# Nanobody variants against a Uma2 family endonuclease

Target, a Uma2 family endonuclease from Armatimonas sp.: MTRTLSGVKFETFLDLSLHNETGMRLAFDRGCLEIEMSPLPTHESPNRCIELMVDWIAEVRGFEVRSLGSTTFHREAPEQGAEPDSCFYIQSVSQLPVDLAEFDQQKHIPDLVVEVDITSPSIDKDSFYARIGVPEIWRYQKSSVTILVLEAGRYVSAGSRAISGMDAHILTRLLAQGQKQLRSHWREAVRVWARGEK

Starting nanobody (numbered sequentially, not by an antibody scheme): QVQLQESGGGLVQAGDSLRLSCTTSGSTLSDYTMGWFRQAPGEEREFGASISWRGYTNYADSVKGRFTISRDNAKNTVYLQMNSLKAEDTAVYYCAATKSYGDRKGKFYDYWGQGTQVTVSS

Predicted complex (target, then binder):
Amino acid sequence: MTRTLSGVKFETFLDLSLHNETGMRLAFDRGCLEIEMSPLPTHESPNRCIELMVDWIAEVRGFEVRSLGSTTFHREAPEQGAEPDSCFYIQSVSQLPVDLAEFDQQKHIPDLVVEVDITSPSIDKDSFYARIGVPEIWRYQKSSVTILVLEAGRYVSAGSRAISGMDAHILTRLLAQGQKQLRSHWREAVRVWARGEK
Amino acid sequence: QVQLQESGGGLVQAGDSLRLSCTTSGSTLSDYTMGWFRQAPGEEREFGASISWRGYTNYADSVKGRFTISRDNAKNTVYLQMNSLKAEDTAVYYCAATKSYGDRKGKFYDYWGQGTQVTVSS
């Protein structure tokens, strides 16, 4: 369930984000605060499955990946911010500091963010992600995933640039398997796909 | 269609340096991850280095610290600077391109050049 408040100070959004112990997801755009209710199983399951798939693909293909979860990203002038459901550093993982106490949300932009949309949000997070230069969004909605790639300041539907050979159809299929099959069977299906076997 | 042309190969002595170039045509280089692969006679093709469209680089362990990949998007050219060359670096070097991250086996690279020979004598 999503709630929207008007006339909220940016400092209030930042303070709520810093002290958020409830698991609610926050977004902010020029005085508008959007609050997504605490995660439900229907929200948490797709996000966790996506994180597992990314890790297994990375393992099979031998590349590094790091997830920083729902890290808050924000900017001033204009004042905007968002907490994705997940964020991944793949091509950019080597630029992350070894000591995450040195993490800088203005400098360290993820290669991929995940948005699990249960309802239609009132804040346009895509424009914010484009502003900060996130190259790719995976949006889960109504049991399917859309892959959005940043091109010339706008997101377009395309095959994944973050995960070679991945597209929305394949991702939706593999994710559906993970929500209905034994973990070991699903893991093997993902690994077979990652190796390029039929 | 992207077409790739390698240049800069040749015969050098161990310890020498060599710079390979790969020029693209038919599209802008800035949209692509570019990779250098190599293949010695009788061996499988081996990953050397890659540079993504975001500018992030990756190197095989066998060349890390000796080879440097770079790109000049204005000239539609990617470079492989090869220092401290060894006899085991003797191979045909291929330039490759993809709009994705690519892979170390070259399976997800869509476009390939014809290759340039590098021979390192001892």

All structures and binding outcomes described here were predicted by computation rather than measured.

## Trp53Ala + Lys99Glu + Tyr101Leu

This variant showed a large decrease in predicted affinity. In the parent sequence, Trp53 (CDR2) packed against target Arg161, while Lys99 and Tyr101 (CDR3) hydrogen-bonded to it through their backbones. The variant could not be placed reliably. Removing the indole may have weakened the packing, but the three effects were inseparable.

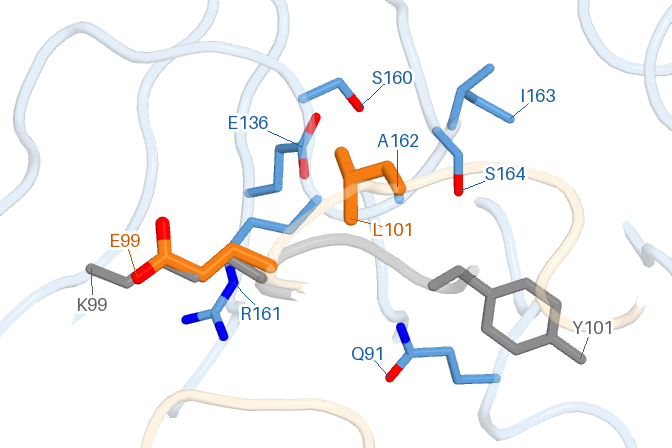
Tyr101Leu and Lys99Glu on the earlier pose near Gln91, Arg161 and Ser164, with old side chains gray, new ones orange and target residues blue. These views use one predicted model apiece and draw its polar contacts as dashes; the description keeps to bonds found in a majority of the models.

## Ser52Asn

Predicted affinity decreased sharply with Ser52Asn. The CDR2 serine had only grazed target Gln91, yet asparagine left no dependable binding mode, suggesting little room for a larger side chain.

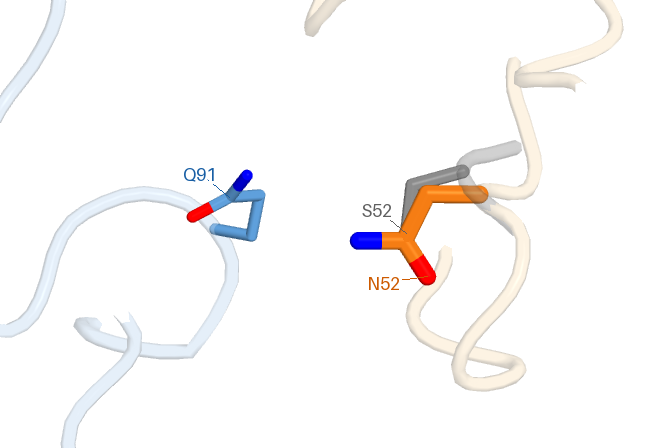
Ser52Asn with target Gln91.

## Tyr56Val

Tyr56Val caused a steep decrease in predicted affinity. The CDR2 tyrosine had rested against target Gln91, Ser92 and Gln95. Valine, short and β-branched, may have been unable to cover this surface, and its complex was poorly defined.

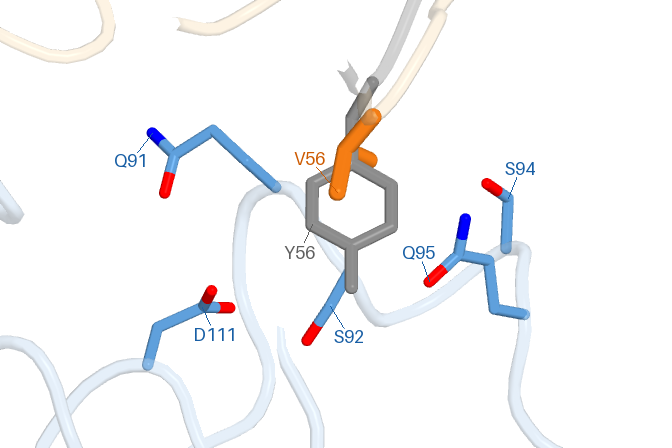
Tyr56Val with target Gln91, Ser92 and Gln95.

## Thr33Ser + Ser100Ala + Tyr101Asn

Together these mutations increased predicted affinity, and the variant became the parent sequence. Binder residue 33 (CDR1) made no persistent contact before or after. In CDR3, Ala100 gave up the serine's hydrogen bond to target Ser164 but packed against both Ser164 and Arg161. Asn101 kept the tyrosine's contacts with target Gln91 and Arg161 and added a backbone hydrogen bond to Ser164, as binder Gly102 lost one. Binder Lys107 also gained packing against target Arg195. No single mutation could be credited.

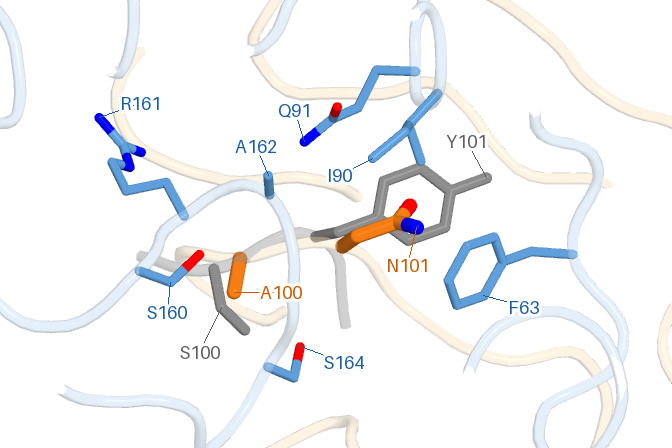
Tyr101Asn and Ser100Ala with target Gln91, Arg161 and Ser164.

## Arg54Trp + Asn101Ser + Asp103Glu

A large decrease in predicted affinity followed these mutations. Arg54 (CDR2) had formed a salt bridge with target Asp111 and packed against Pro135, whereas binder Asp103 had merely brushed target Arg61. No credible pose emerged. Tryptophan cannot supply the ion pair, a plausible cause, although the other mutations may have contributed.

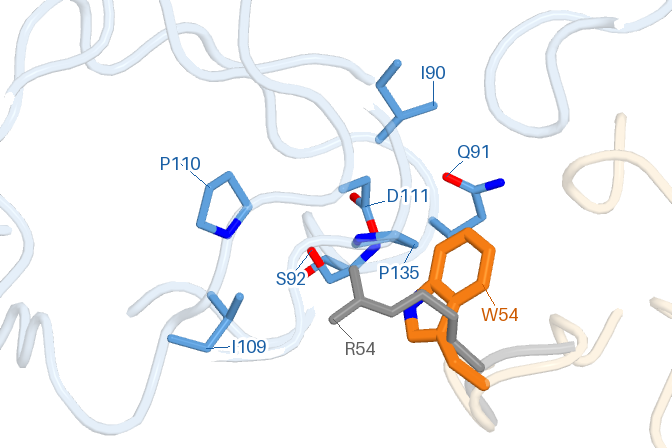
Arg54Trp on the earlier pose near target Asp111 and Pro135.

## Asn101Leu

Asn101Leu increased predicted affinity and was carried forward. Leucine retained the packing against target Gln91 and the backbone hydrogen bond to Ser164, though not the one to Arg161. Binder Ser52 and Arg54 gained hydrogen bonds to Gln91, while Lys107 lost its packing against target Arg195. The nonpolar side chain may have helped CDR2 settle against the Gln91 loop. Leucine was thus unlikely to explain the first variant's decrease by itself.

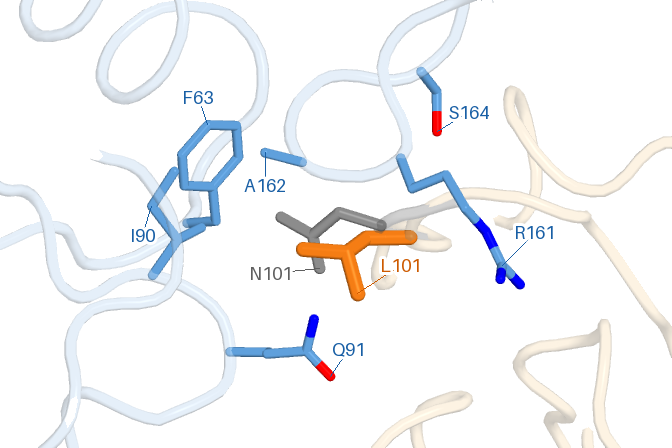
Asn101Leu with target Phe63, Gln91 and Ser164.

## Ala100Thr

Predicted affinity decreased with Ala100Thr. Threonine kept the packing against target Arg161 and Ser164 and added a hydrogen bond to Ser164, and binder Leu101 regained the backbone bond to Arg161. However, binder Arg54 lost its backbone bond to target Gln91. The extra bulk perhaps shifted the loops, offsetting the added hydrogen bonds.

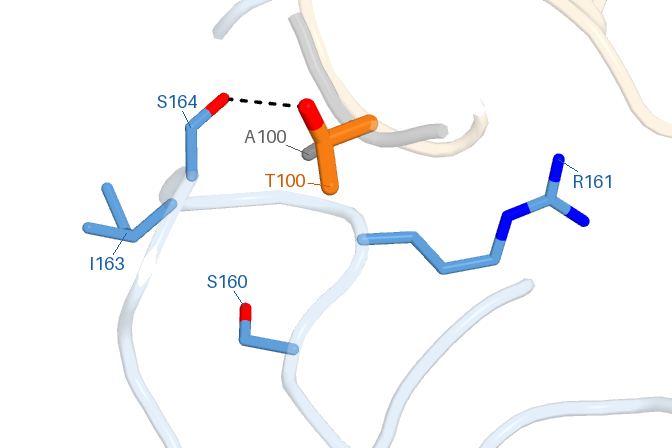
Ala100Thr with target Arg161 and Ser164.

## Trp53Tyr + Leu101Asp + Phe108Glu

This combination decreased predicted affinity substantially. Trp53 had packed against target Pro135 and Arg161 and hydrogen-bonded to the Arg161 backbone. In CDR3, Leu101 had lain against target Gln91, and Phe108 against Arg61 and Ser164. Shrinking one packing residue and charging two others probably cost nonpolar contact, and the binding mode became uncertain.

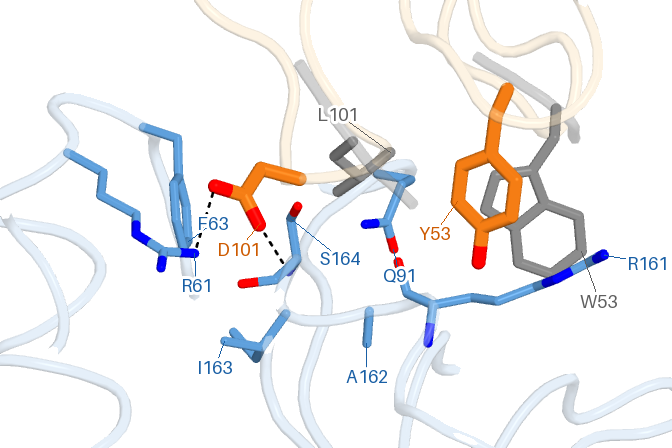
Leu101Asp and Trp53Tyr with target Phe63, Gln91 and Arg161.

## Tyr56Leu

Tyr56Leu produced an increase in predicted affinity and entered the parent sequence. Leucine exchanged the tyrosine's packing against target Ser92 and Gln95 for helical Val93, stayed against Gln91, and formed a backbone-to-backbone hydrogen bond with it. Binder Ser52 switched its hydrogen bond to the Gln91 backbone, and Arg54 traded its backbone bond to Gln91 for one to Gln95. Binder Lys107 lost a bond to the target Arg195 backbone. Being longer than valine, leucine may have reached a hydrophobic contact that valine could not.

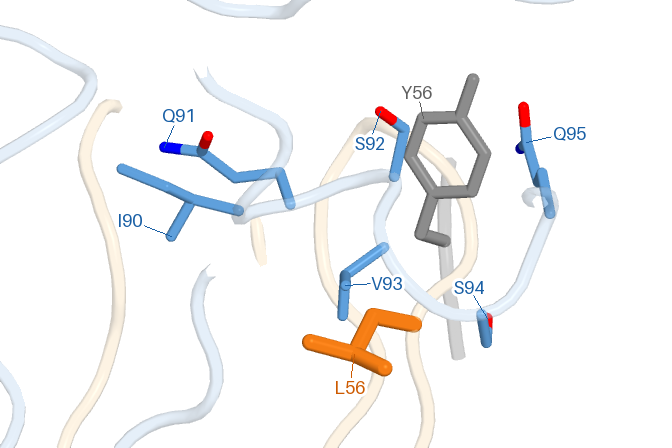
Tyr56Leu with target Gln91, Ser92, Val93 and Gln95.

## Arg54Asn + Leu56Tyr + Ala100Glu

For this variant, predicted affinity decreased greatly. Besides its salt bridge to target Asp111, Arg54 had hydrogen-bonded to the Ile109 and Pro110 backbones, a network that short, neutral asparagine was unlikely to reproduce. The variant also removed the leucine contacting target Val93 and introduced a large acid beside Ser164. Without a trustworthy pose, the cause stayed unresolved.

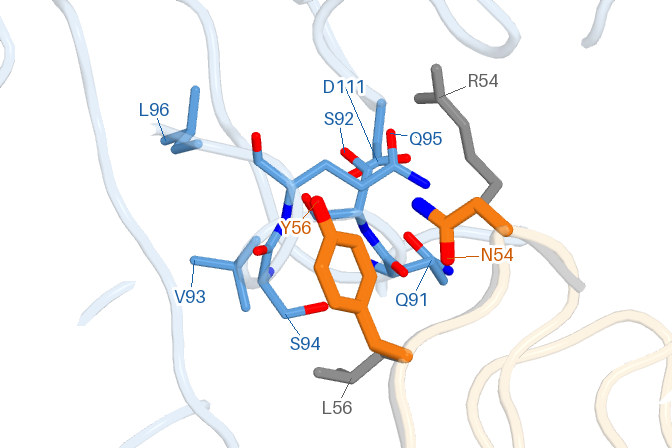
Arg54Asn and Leu56Tyr on the earlier pose near target Gln91, Val93 and Asp111.

## Leu101Asn

Restoring asparagine at position 101 led to a large decrease in predicted affinity. In this parent, Leu101 packed against target Phe63 and made a backbone hydrogen bond to Ser164. Asn101 instead contacted Gln91 and the Arg161 backbone, and binder Leu56 lost its packing against target Val93. Although asparagine had been tolerated earlier, the interface now appeared to depend on these two hydrophobic contacts.

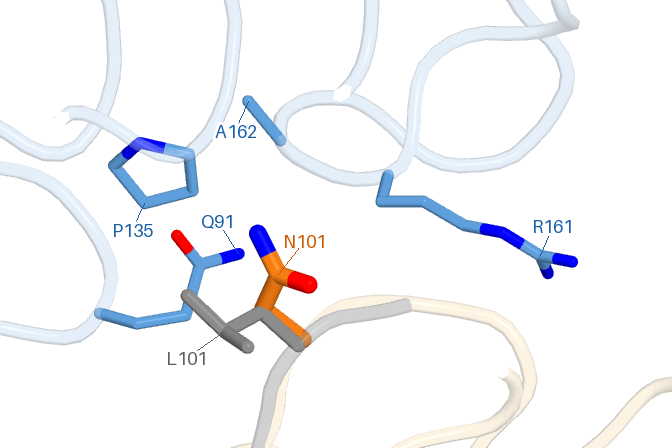
Leu101Asn, with the old binder laid onto the new pose, near target Gln91 and Arg161.

## Arg104Pro

Arg104Pro strongly decreased predicted affinity. This CDR3 arginine had no lasting target contact, so contacts did not explain the result. Proline restricts the backbone and may have distorted the loop, as no reliable complex was obtained.

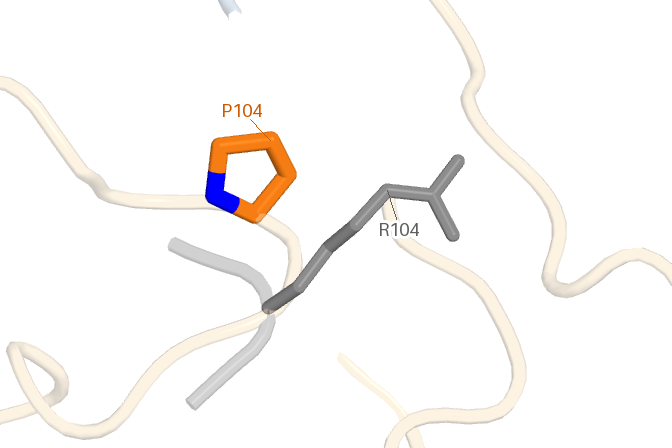
Arg104Pro on the earlier pose, with no target residue close enough to draw.

## Lys105Asp

Predicted affinity increased with Lys105Asp, which was retained. Neither side chain at this CDR3 position touched the target consistently, but binder Lys107 regained its hydrogen bond to the target Arg195 backbone. The charge reversal may have acted indirectly, through loop conformation or longer-range attraction to the target's arginines.

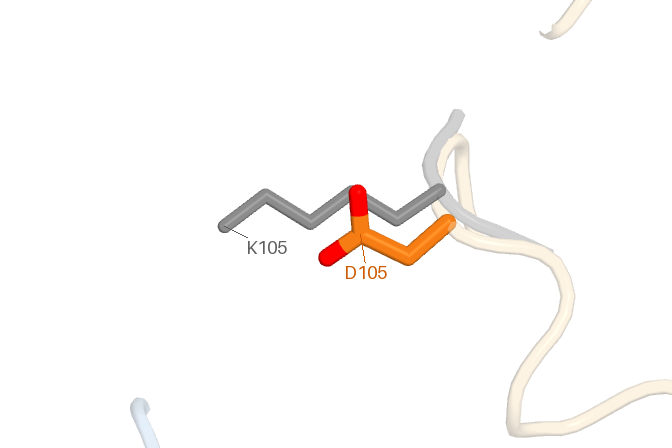
Lys105Asp, with no target residue close enough to draw.

## Leu29Phe + Ala100Glu + Leu101Phe

These mutations brought a marked decrease in predicted affinity. Leu29 (CDR1) had made no steady contact, whereas Ala100 had fitted against target Arg161 and Ser164, and Leu101 against Phe63. Enlarging both CDR3 residues may have crowded the site, but the pose was too uncertain to tell.

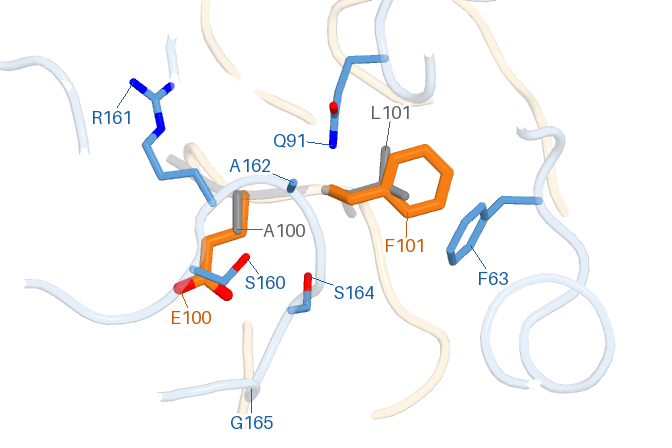
Leu101Phe and Ala100Glu with target Phe63, Arg161 and Ser164.

## Asp31Glu + Leu56Ile + Lys99Gly

Predicted affinity decreased considerably for this combination, which lacked a well-defined pose. Asp31 (CDR1) and Lys99 had bonded to target Arg161 through their backbones, which glycine at 99 might have loosened. Isoleucine, β-branched like valine, may have fitted target Gln91 and Val93 less well than Leu56. None of these effects was isolated.

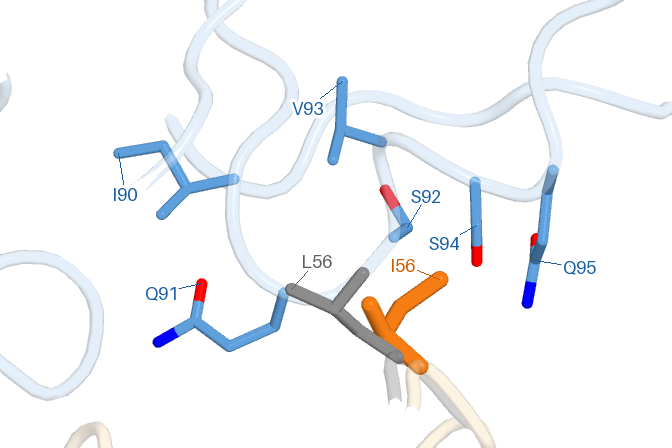
Leu56Ile on the earlier pose near target Gln91 and Val93.

## Phe108Arg

Phe108Arg resulted in a large decrease in predicted affinity and no convincing complex. The phenyl ring had packed against target Arg61 and Ser164. Arginine presumably lost that fit while placing a positive charge beside Arg61.

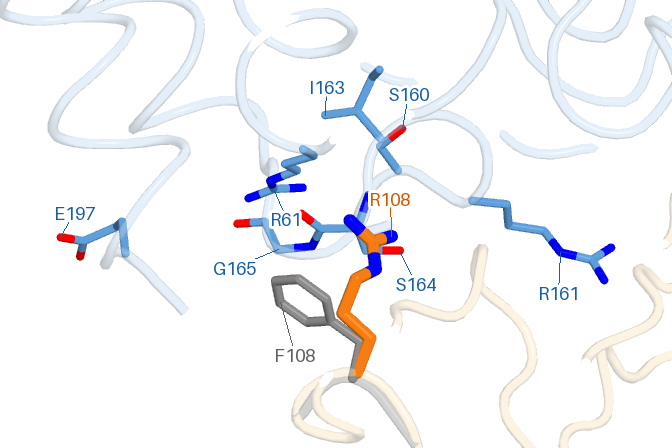
Phe108Arg on the earlier pose near target Arg61, Arg161 and Ser164.

## Thr33Ser + Tyr56Leu + Ser100Ala + Tyr101Leu + Lys105Asp

The best design overall carried these five mutations. Its predicted affinity was far higher than that of the starting nanobody, and its interface was modelled with confidence.

Final sequence: QVQLQESGGGLVQAGDSLRLSCTTSGSTLSDYSMGWFRQAPGEEREFGASISWRGLTNYADSVKGRFTISRDNAKNTVYLQMNSLKAEDTAVYYCAATKALGDRDGKFYDYWGQGTQVTVSS

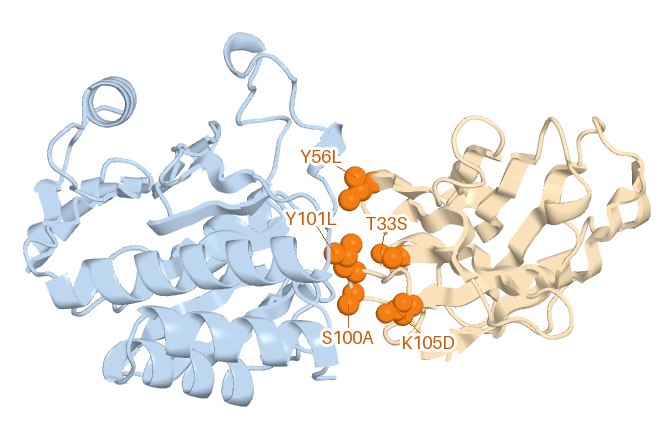
The final complex, with the target pale blue, the binder pale orange and side chains differing from the start as orange spheres.

In CDR2, the predictions favored small Ser52 beside target Gln91, aromatic Trp53 against Pro135 and Arg161, long cationic Arg54 paired with Asp111, and Leu56 against Val93. In CDR3, they favored compact Ala100 against target Arg161 and Ser164, hydrophobic Leu101 against Phe63, and aromatic Phe108 against Arg61. Backbone hydrogen bonds from binder residues 31, 99 and 101 held target Arg161, while Lys107 reached Arg195, with aspartate preferred to lysine at binder position 105. The evidence for Trp53 and Arg54 came only from contacts and combined mutations. The predictions argued against larger side chains at binder positions 52 and 100, β-branching at 56, a polar residue at 101, proline at 104 and charge at 108.